# Side-chain substitutions in a minibinder against D,D-heptose 1,7-bisphosphate phosphatase

The starting design was a helical minibinder of 94 residues, modelled with its first and fourth helices against a mostly helical surface of D,D-heptose 1,7-bisphosphate phosphatase from Nitrososphaerota. Binding was never measured, and every structure and effect described here is a computational prediction.

Target sequence: MKAQAVFLDRDGTIVRQIDGSYLSSINQIKLIETIYPVVASLQNEGYIIIIVTNQAGINKGIVTSEQVDKINQHIINSLKKYNIEITDVYVCPHKIEEHCNCRKPEPGLLLQAAKEHNIDLENSIIIGDHEKDLEAGRRAGIKKVIKI

Starting binder sequence: QRDYLLFIAEGFMYIIRVFVPDASEEDVNLLEGYKAKAENAKNQVERAKAVKKQGKALIEIIKGQEEYEDWSKAINEIIKEVEKIEKEAKKAAQ

In silico complex, binder last:
Amino acid sequence: MKAQAVFLDRDGTIVRQIDGSYLSSINQIKLIETIYPVVASLQNEGYIIIIVTNQAGINKGIVTSEQVDKINQHIINSLKKYNIEITDVYVCPHKIEEHCNCRKPEPGLLLQAAKEHNIDLENSIIIGDHEKDLEAGRRAGIKKVIKI
Amino acid sequence: QRDYLLFIAEGFMYIIRVFVPDASEEDVNLLEGYKAKAENAKNQVERAKAVKKQGKALIEIIKGQEEYEDWSKAINEIIKEVEKIEKEAKKAAQ
């Protein structure tokens, strides 16, 4: 039986982005609680919650994967107080000039999540603050896209 | 594609039903009434107005109670977003 997912962008959707740079420490994290009631409500309807994020700062050498992992774990723990359980996190470390298949708007991470978690993408939801998030969802076959 | 305002209205119902166990049936029904108005609204302006009223009613129900501080903060920010949507919808209708 296939799962349905809510795919969430991280920066600009779940937490505030750093203007002109990348989150590198937990002290920089500022939650964007406005979307959390929507996410919690969808989870209560049976959707699993998955984060999909572009983190080019890794391959630019600005942040390490270890720093990104610590930030993501802190965010996951912070969401628990809103009764939100993150099923998995998918990170694209690539710079735009690397022409990967996973940096949004490319759908690669969404397709990978669907394979790994047996997700019905057509009946899933993607939420993001940028057109590239929505476009990745459309390319992956997701019909329900929410721009915040 | 489902309207973001209707997702917000469902989020407010989730908060009161799951995180406010002492909410009266009257309070829950008040919020449900605003959700129904949003669902049945003729346009985005009226839908935004209904969702804004729903959020303000929820704030009044939980106001001053320390255990709901995080939700109060989130709901106030959502109300600001709904006000922006209302303003944009009014401009589009002109």

On binder helix 1, Tyr4 and Phe7 met hydrophobic target residues, Tyr14 lay across a more polar patch, and Ile15 touched target Pro37. Binder helix 4 brought Trp71 and Ile78 against the same proline and ran past target Tyr82, Glu33 and Thr34. Each variant was made from the parent sequence, meaning the best design up to that point, and all substitutions were in the binder.

## 1. Asp70 to Trp and Glu77 to Thr

On helix 4, Asp70 had rested against target Tyr82, and Glu77 against target Thr34. Replacing both greatly reduced predicted binding, and the binder could not be placed reliably. A bulky tryptophan may have crowded the interface, but its effect could not be separated from that of the threonine.

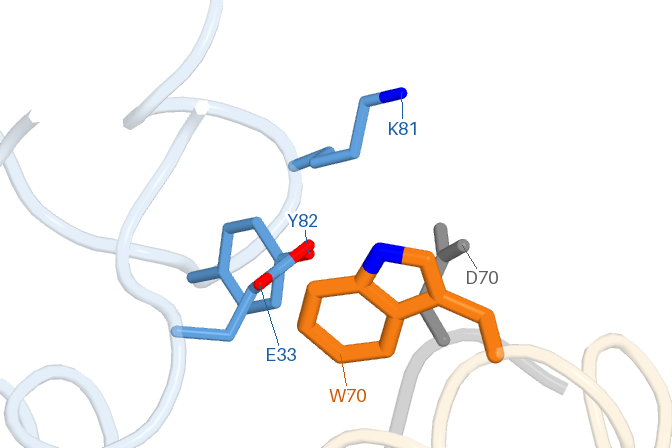
Asp70 to Trp, overlaid on the parent pose near target Glu33, Lys81 and Tyr82, with the old side chain gray, the new one orange and target residues blue. In every panel, a dashed line is a polar contact in that particular model; the discussion ignores those that don't recur across predictions.

## 2. Glu10 to Asp and Glu77 to Lys

Glu10 on helix 1 had sat near the like charge of target Glu45, while Glu77 touched target Thr34. Predicted binding improved greatly, and this variant became the parent sequence.

Lys77 formed a salt bridge with target Glu33, whereas Asp10 remained near target Glu45. Binder Tyr4 also gained contact with target Ile35, and binder Glu81 lost its hydrogen bond to target Thr34. Swapping a negative charge for a positive one beside an acidic target residue is a plausible explanation, although neither substitution was tested alone.

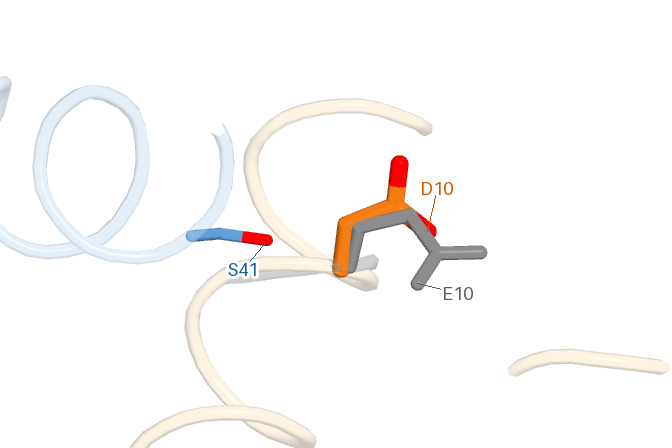
Glu10 to Asp, shown with target Ser41.

## 3. Gly11 to Ala and Trp71 to Leu

Gly11 on helix 1 had only grazed target Pro37, Val38 and Ser41, while Trp71 lay against target Pro37 and Tyr82. With both substituted, predicted binding was sharply reduced and no dependable pose emerged. Leucine may have been a poor replacement for the broad aromatic ring, or alanine's methyl group may have hindered the close approach of the helices.

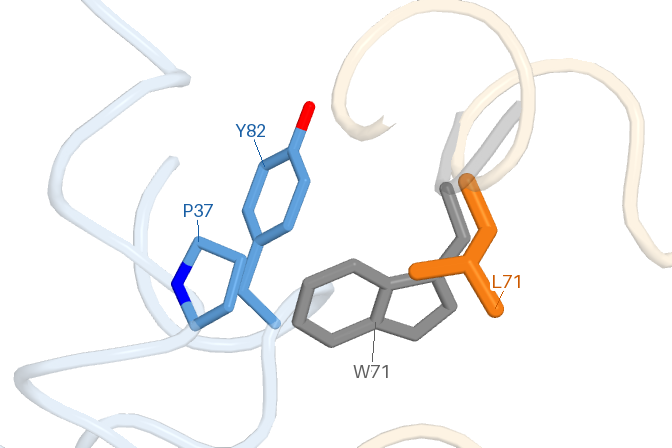
Trp71 to Leu, overlaid on the parent pose beside target Pro37 and Tyr82.

## 4. Tyr14 to Lys

Tyr14 had covered target Ala40, Ser41 and Asn44 and formed a hydrogen bond with target Asn83. This single substitution caused a large reduction in predicted binding. The binder adopted a different pose, with Lys14 against target Ile148. Tyrosine offers both a flat packing surface and a hydroxyl group, and a flexible lysine probably could not anchor helix 1 in the same way.

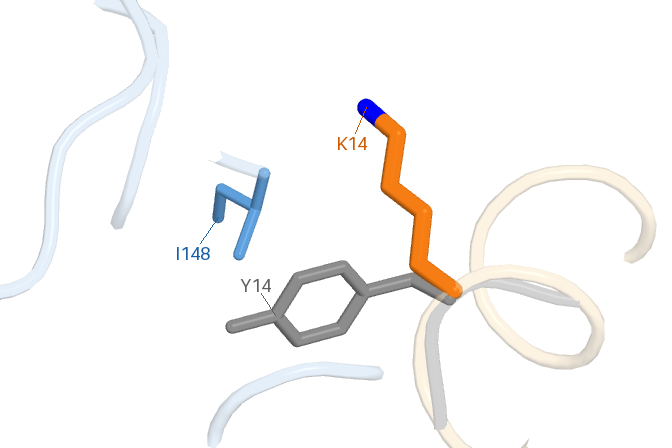
Tyr14 to Lys near target Ile148, with the parent binder overlaid on the new pose.

## 5. Gly11 to Arg

A long, charged side chain replaced the glycine that had skimmed target Pro37, Val38 and Ser41. Predicted binding was reduced.

Arg11 nevertheless touched target Val38 and Leu42, hydrogen-bonded to target Ser41 and formed a salt bridge with target Glu45. The pose shifted, and binder Tyr14 exchanged its contacts with target Ala40 and Asn83 for hydrogen bonds to target Asn44 and the Glu45 backbone. Making room for arginine apparently cost more than its interactions returned, so attractive local contacts need to be weighed against what they displace.

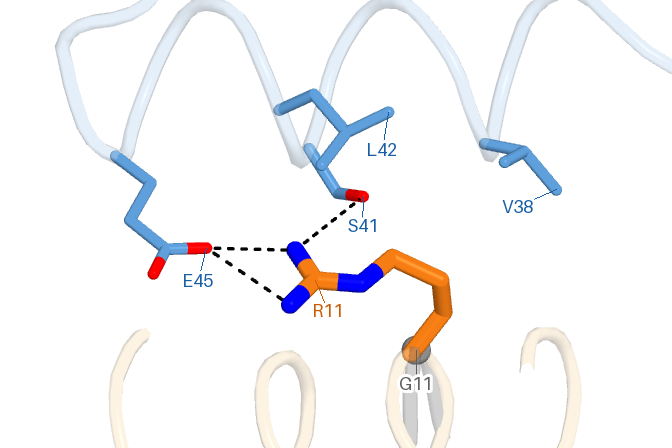
Gly11 to Arg among target Val38, Ser41, Leu42 and Glu45, with the parent binder overlaid on the new pose.

## 6. Asp10 to Glu and Tyr14 to Ser

Asp10 had been close to target Glu45, and Tyr14 had spanned target Ala40, Ser41, Asn44 and Asn83. The pair strongly reduced predicted binding, leaving the binder's placement uncertain. Loss of the tyrosine ring would fit the result of variant 4, though restoring the longer acid at position 10 may also have contributed.

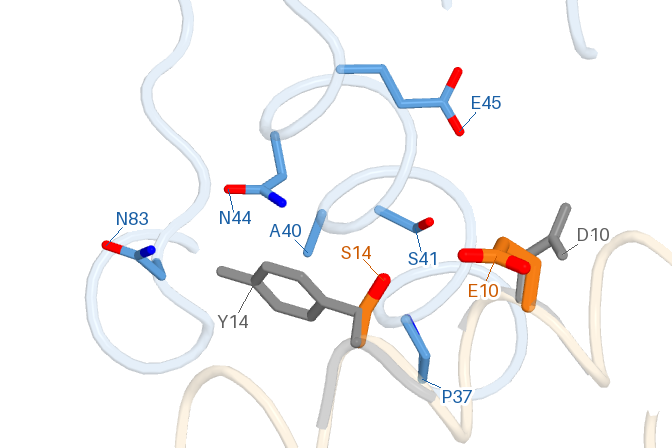
Tyr14 to Ser and Asp10 to Glu, overlaid on the parent pose with target Pro37, Ala40, Ser41, Asn44, Glu45 and Asn83.

## 7. Phe19 to Trp and Trp71 to Ile

Phe19 on helix 1 had touched target Asn83, and Trp71 had met target Pro37 and Tyr82. Predicted binding was greatly reduced. Trp19 reached target Tyr82, but Ile71 made no consistent contact, and binder Asp70 lost touch with that tyrosine. Together with variant 3, this suggested that smaller aliphatic residues could not fill the space at position 71, although both variants carried a second substitution.

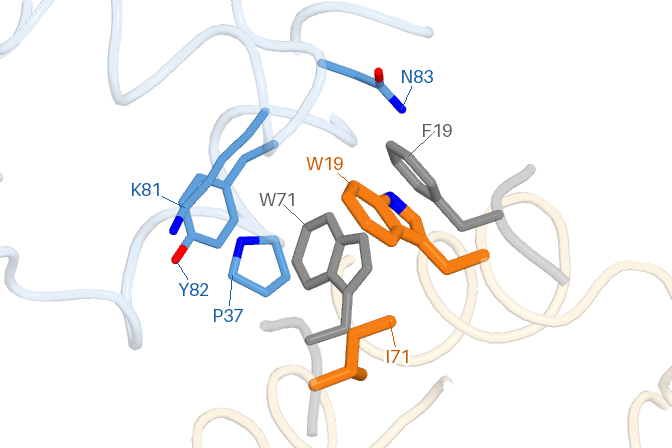
Phe19 to Trp and Trp71 to Ile, with target Pro37, Lys81, Tyr82 and Asn83.

## 8. Phe7 to Trp and Gly11 to Ile

Phe7 had nestled against target Val38 and Ile146, one helical turn from Gly11 and its faint contacts. Enlarging both reduced predicted binding by a wide margin and gave no trustworthy pose. Crowding at position 11 would be consistent with the alanine and arginine variants, but the larger ring at position 7 could share the blame.

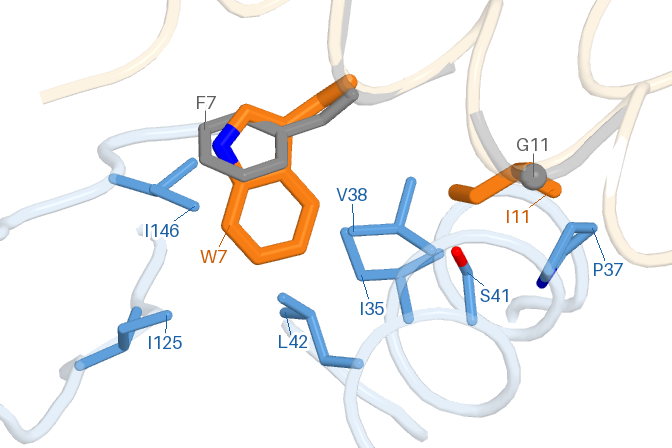
Phe7 to Trp and Gly11 to Ile, overlaid on the parent pose with target Ile35, Pro37, Val38, Ser41, Leu42, Ile125 and Ile146.

## 9. Ala74 to Thr and Lys77 to Ser

Both helix 4 residues had engaged target Glu33, Ala74 by packing and Lys77 through its salt bridge. Predicted binding was essentially unchanged, and the parent sequence was kept.

Thr74 hydrogen-bonded to target Glu33, while Ser77 only brushed target Thr34. Binder Phe7 gained contact with target Lys144, but binder Asp70 and Ile78 lost theirs with target Tyr82 and Pro37, respectively. The new hydrogen bond may have compensated for the missing salt bridge.

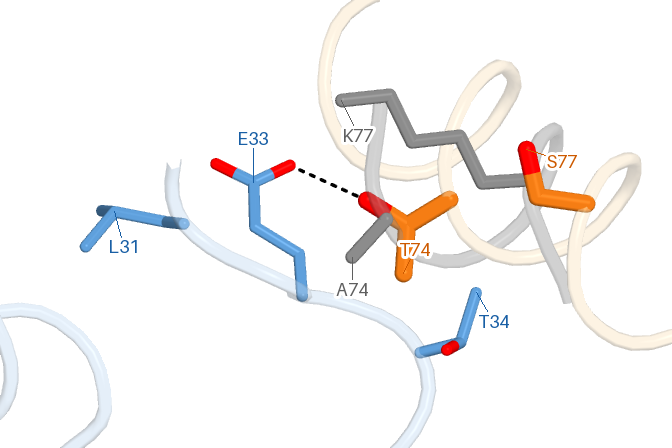
Ala74 to Thr and Lys77 to Ser, with target Leu31, Glu33 and Thr34.

## 10. Phe19 to Leu and Ile78 to Arg

Phe19 had leaned on target Asn83, and Ile78 on target Thr34 and Pro37. A large reduction in predicted binding followed, with no well-defined arrangement of the complex. Burying arginine's charge where isoleucine had packed would probably be costly, though the leucine's part remained unresolved.

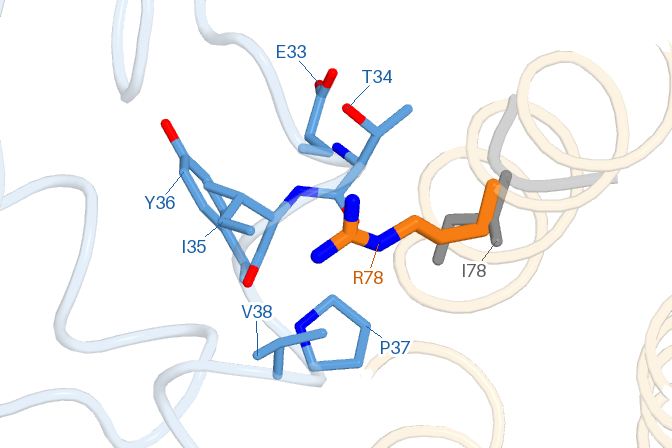
Ile78 to Arg, overlaid on the parent pose beside target Glu33 through Val38.

## 11. Asp70 to Glu and Lys77 to His

In the parent sequence, Asp70 touched target Tyr82 and formed a salt bridge with target Lys81, while Lys77 paired with target Glu33. These substitutions sharply reduced predicted binding. Glu70 hydrogen-bonded to target Tyr82, and His77 hydrogen-bonded to target Glu33 while touching target Thr34. Losing both salt bridges may have mattered, but variant 9 had tolerated the loss of Lys77, so the contacts did not fully explain the size of the effect.

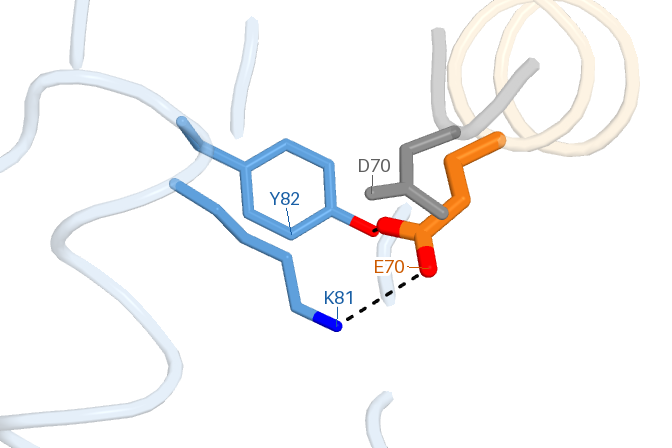
Asp70 to Glu, with target Lys81 and Tyr82.

## 12. Gln1 to Ser and Phe19 to Gln

Gln1, at the binder's amino terminus, had hydrogen-bonded to the backbone of target Val145, and Phe19 had rested on target Asn83. Predicted binding improved, and both substitutions passed into the parent sequence.

Ser1 made no lasting contact, while Gln19 formed a hydrogen bond with target Asn83. An amide may suit this polar loop residue better than a hydrophobic ring does, although a contribution from Ser1 could not be excluded.

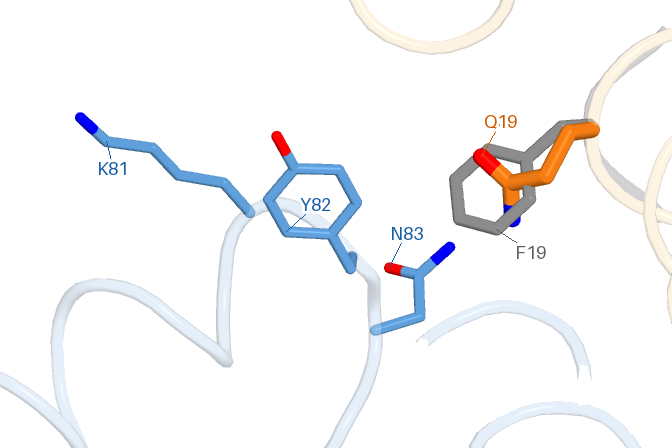
Phe19 to Gln, with target Lys81, Tyr82 and Asn83.

## 13. Ile78 to Tyr

An aromatic residue replaced the isoleucine lying against target Thr34 and Pro37. Predicted binding was greatly reduced, and the binder had no convincing placement. Because this substitution stood alone, it showed that position 78 itself was sensitive. Both tyrosine and the earlier arginine were probably too large or too polar for the site.

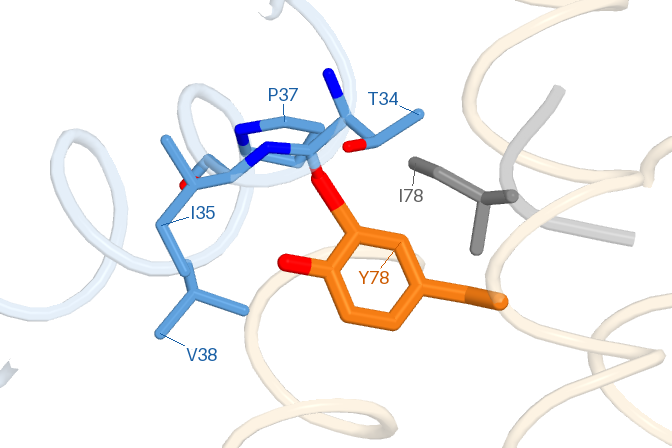
Ile78 to Tyr, with target Thr34, Ile35, Pro37 and Val38.

## 14. Ile8 to Trp

Ile8 on helix 1 had made only marginal contact with target Val38. The substitution left predicted binding about the same and was not carried forward. Trp8 hydrogen-bonded to the backbone of target Thr34, and binder Ala74 gained contact with target Pro37. There appeared to be room for a large ring here, but little benefit from it.

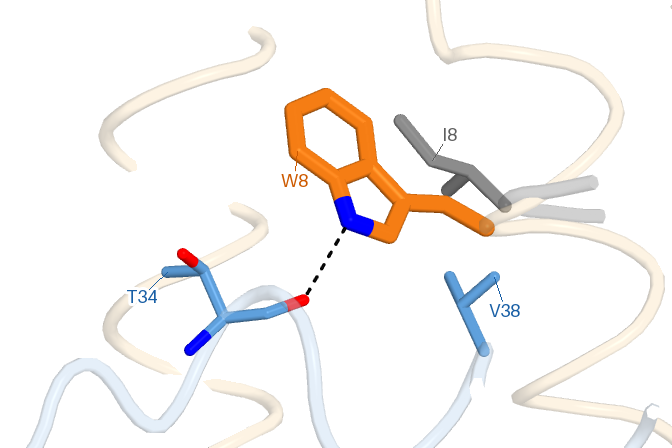
Ile8 to Trp, with target Thr34 and Val38.

## 15. Glu81 to Arg

Binder Glu81 on helix 4 had only lightly touched target Thr34 in the parent sequence. Reversing its charge improved predicted binding, and the substitution was kept.

Arg81 merely grazed target Thr34 and Ile148, while binder Ile8 settled against target Val38. These modest changes did not clearly account for the gain. A less negative helix 4 may have been more compatible with the region around target Glu33.

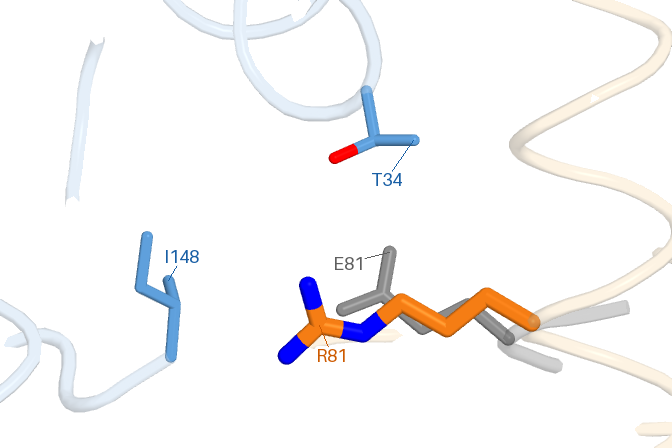
Glu81 to Arg, with target Thr34 and Ile148.

## The final design and what the target favors

Variant 15 was the best overall, with predicted binding greatly improved over the start. It carried Gln1 to Ser, Glu10 to Asp, Phe19 to Gln, Glu77 to Lys and Glu81 to Arg, and its interface was predicted with confidence.

Final binder sequence: SRDYLLFIADGFMYIIRVQVPDASEEDVNLLEGYKAKAENAKNQVERAKAVKKQGKALIEIIKGQEEYEDWSKAINKIIKRVEKIEKEAKKAAQ

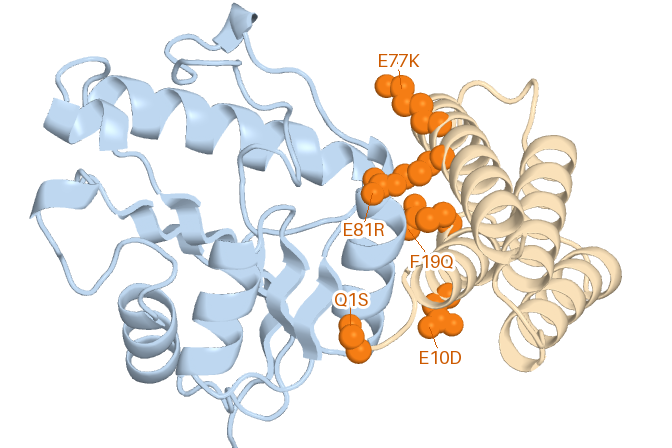
The final complex, with the target pale blue, the binder pale orange and side chains that differ from the start shown as orange spheres.

The predictions favor an aromatic and hydrophobic interface built from two helices. Binder Ile15, Trp71 and Ile78 gather around target Pro37, while binder Tyr4, Phe7 and Ile8 cover target Val38, Ile146 and Ile148. Single substitutions give the clearest support for tyrosine at position 14, reaching target Asn83, and a compact hydrophobic residue at 78. The case for tryptophan at 71 rests on paired substitutions.

Around this core, the predictions favor a partner for target Glu33, such as binder Lys77, and arginine over glutamate at binder position 81. Aspartate at 70 and glutamine at 19 are more tentative preferences, since neither position was changed alone and the Gln19 hydrogen bond did not persist in the final model. The predictions argue against removing the rings at binder positions 14 and 71, putting a large or charged residue at 78, or adding a side chain at Gly11, where the binder appears to need a close approach to the target helix.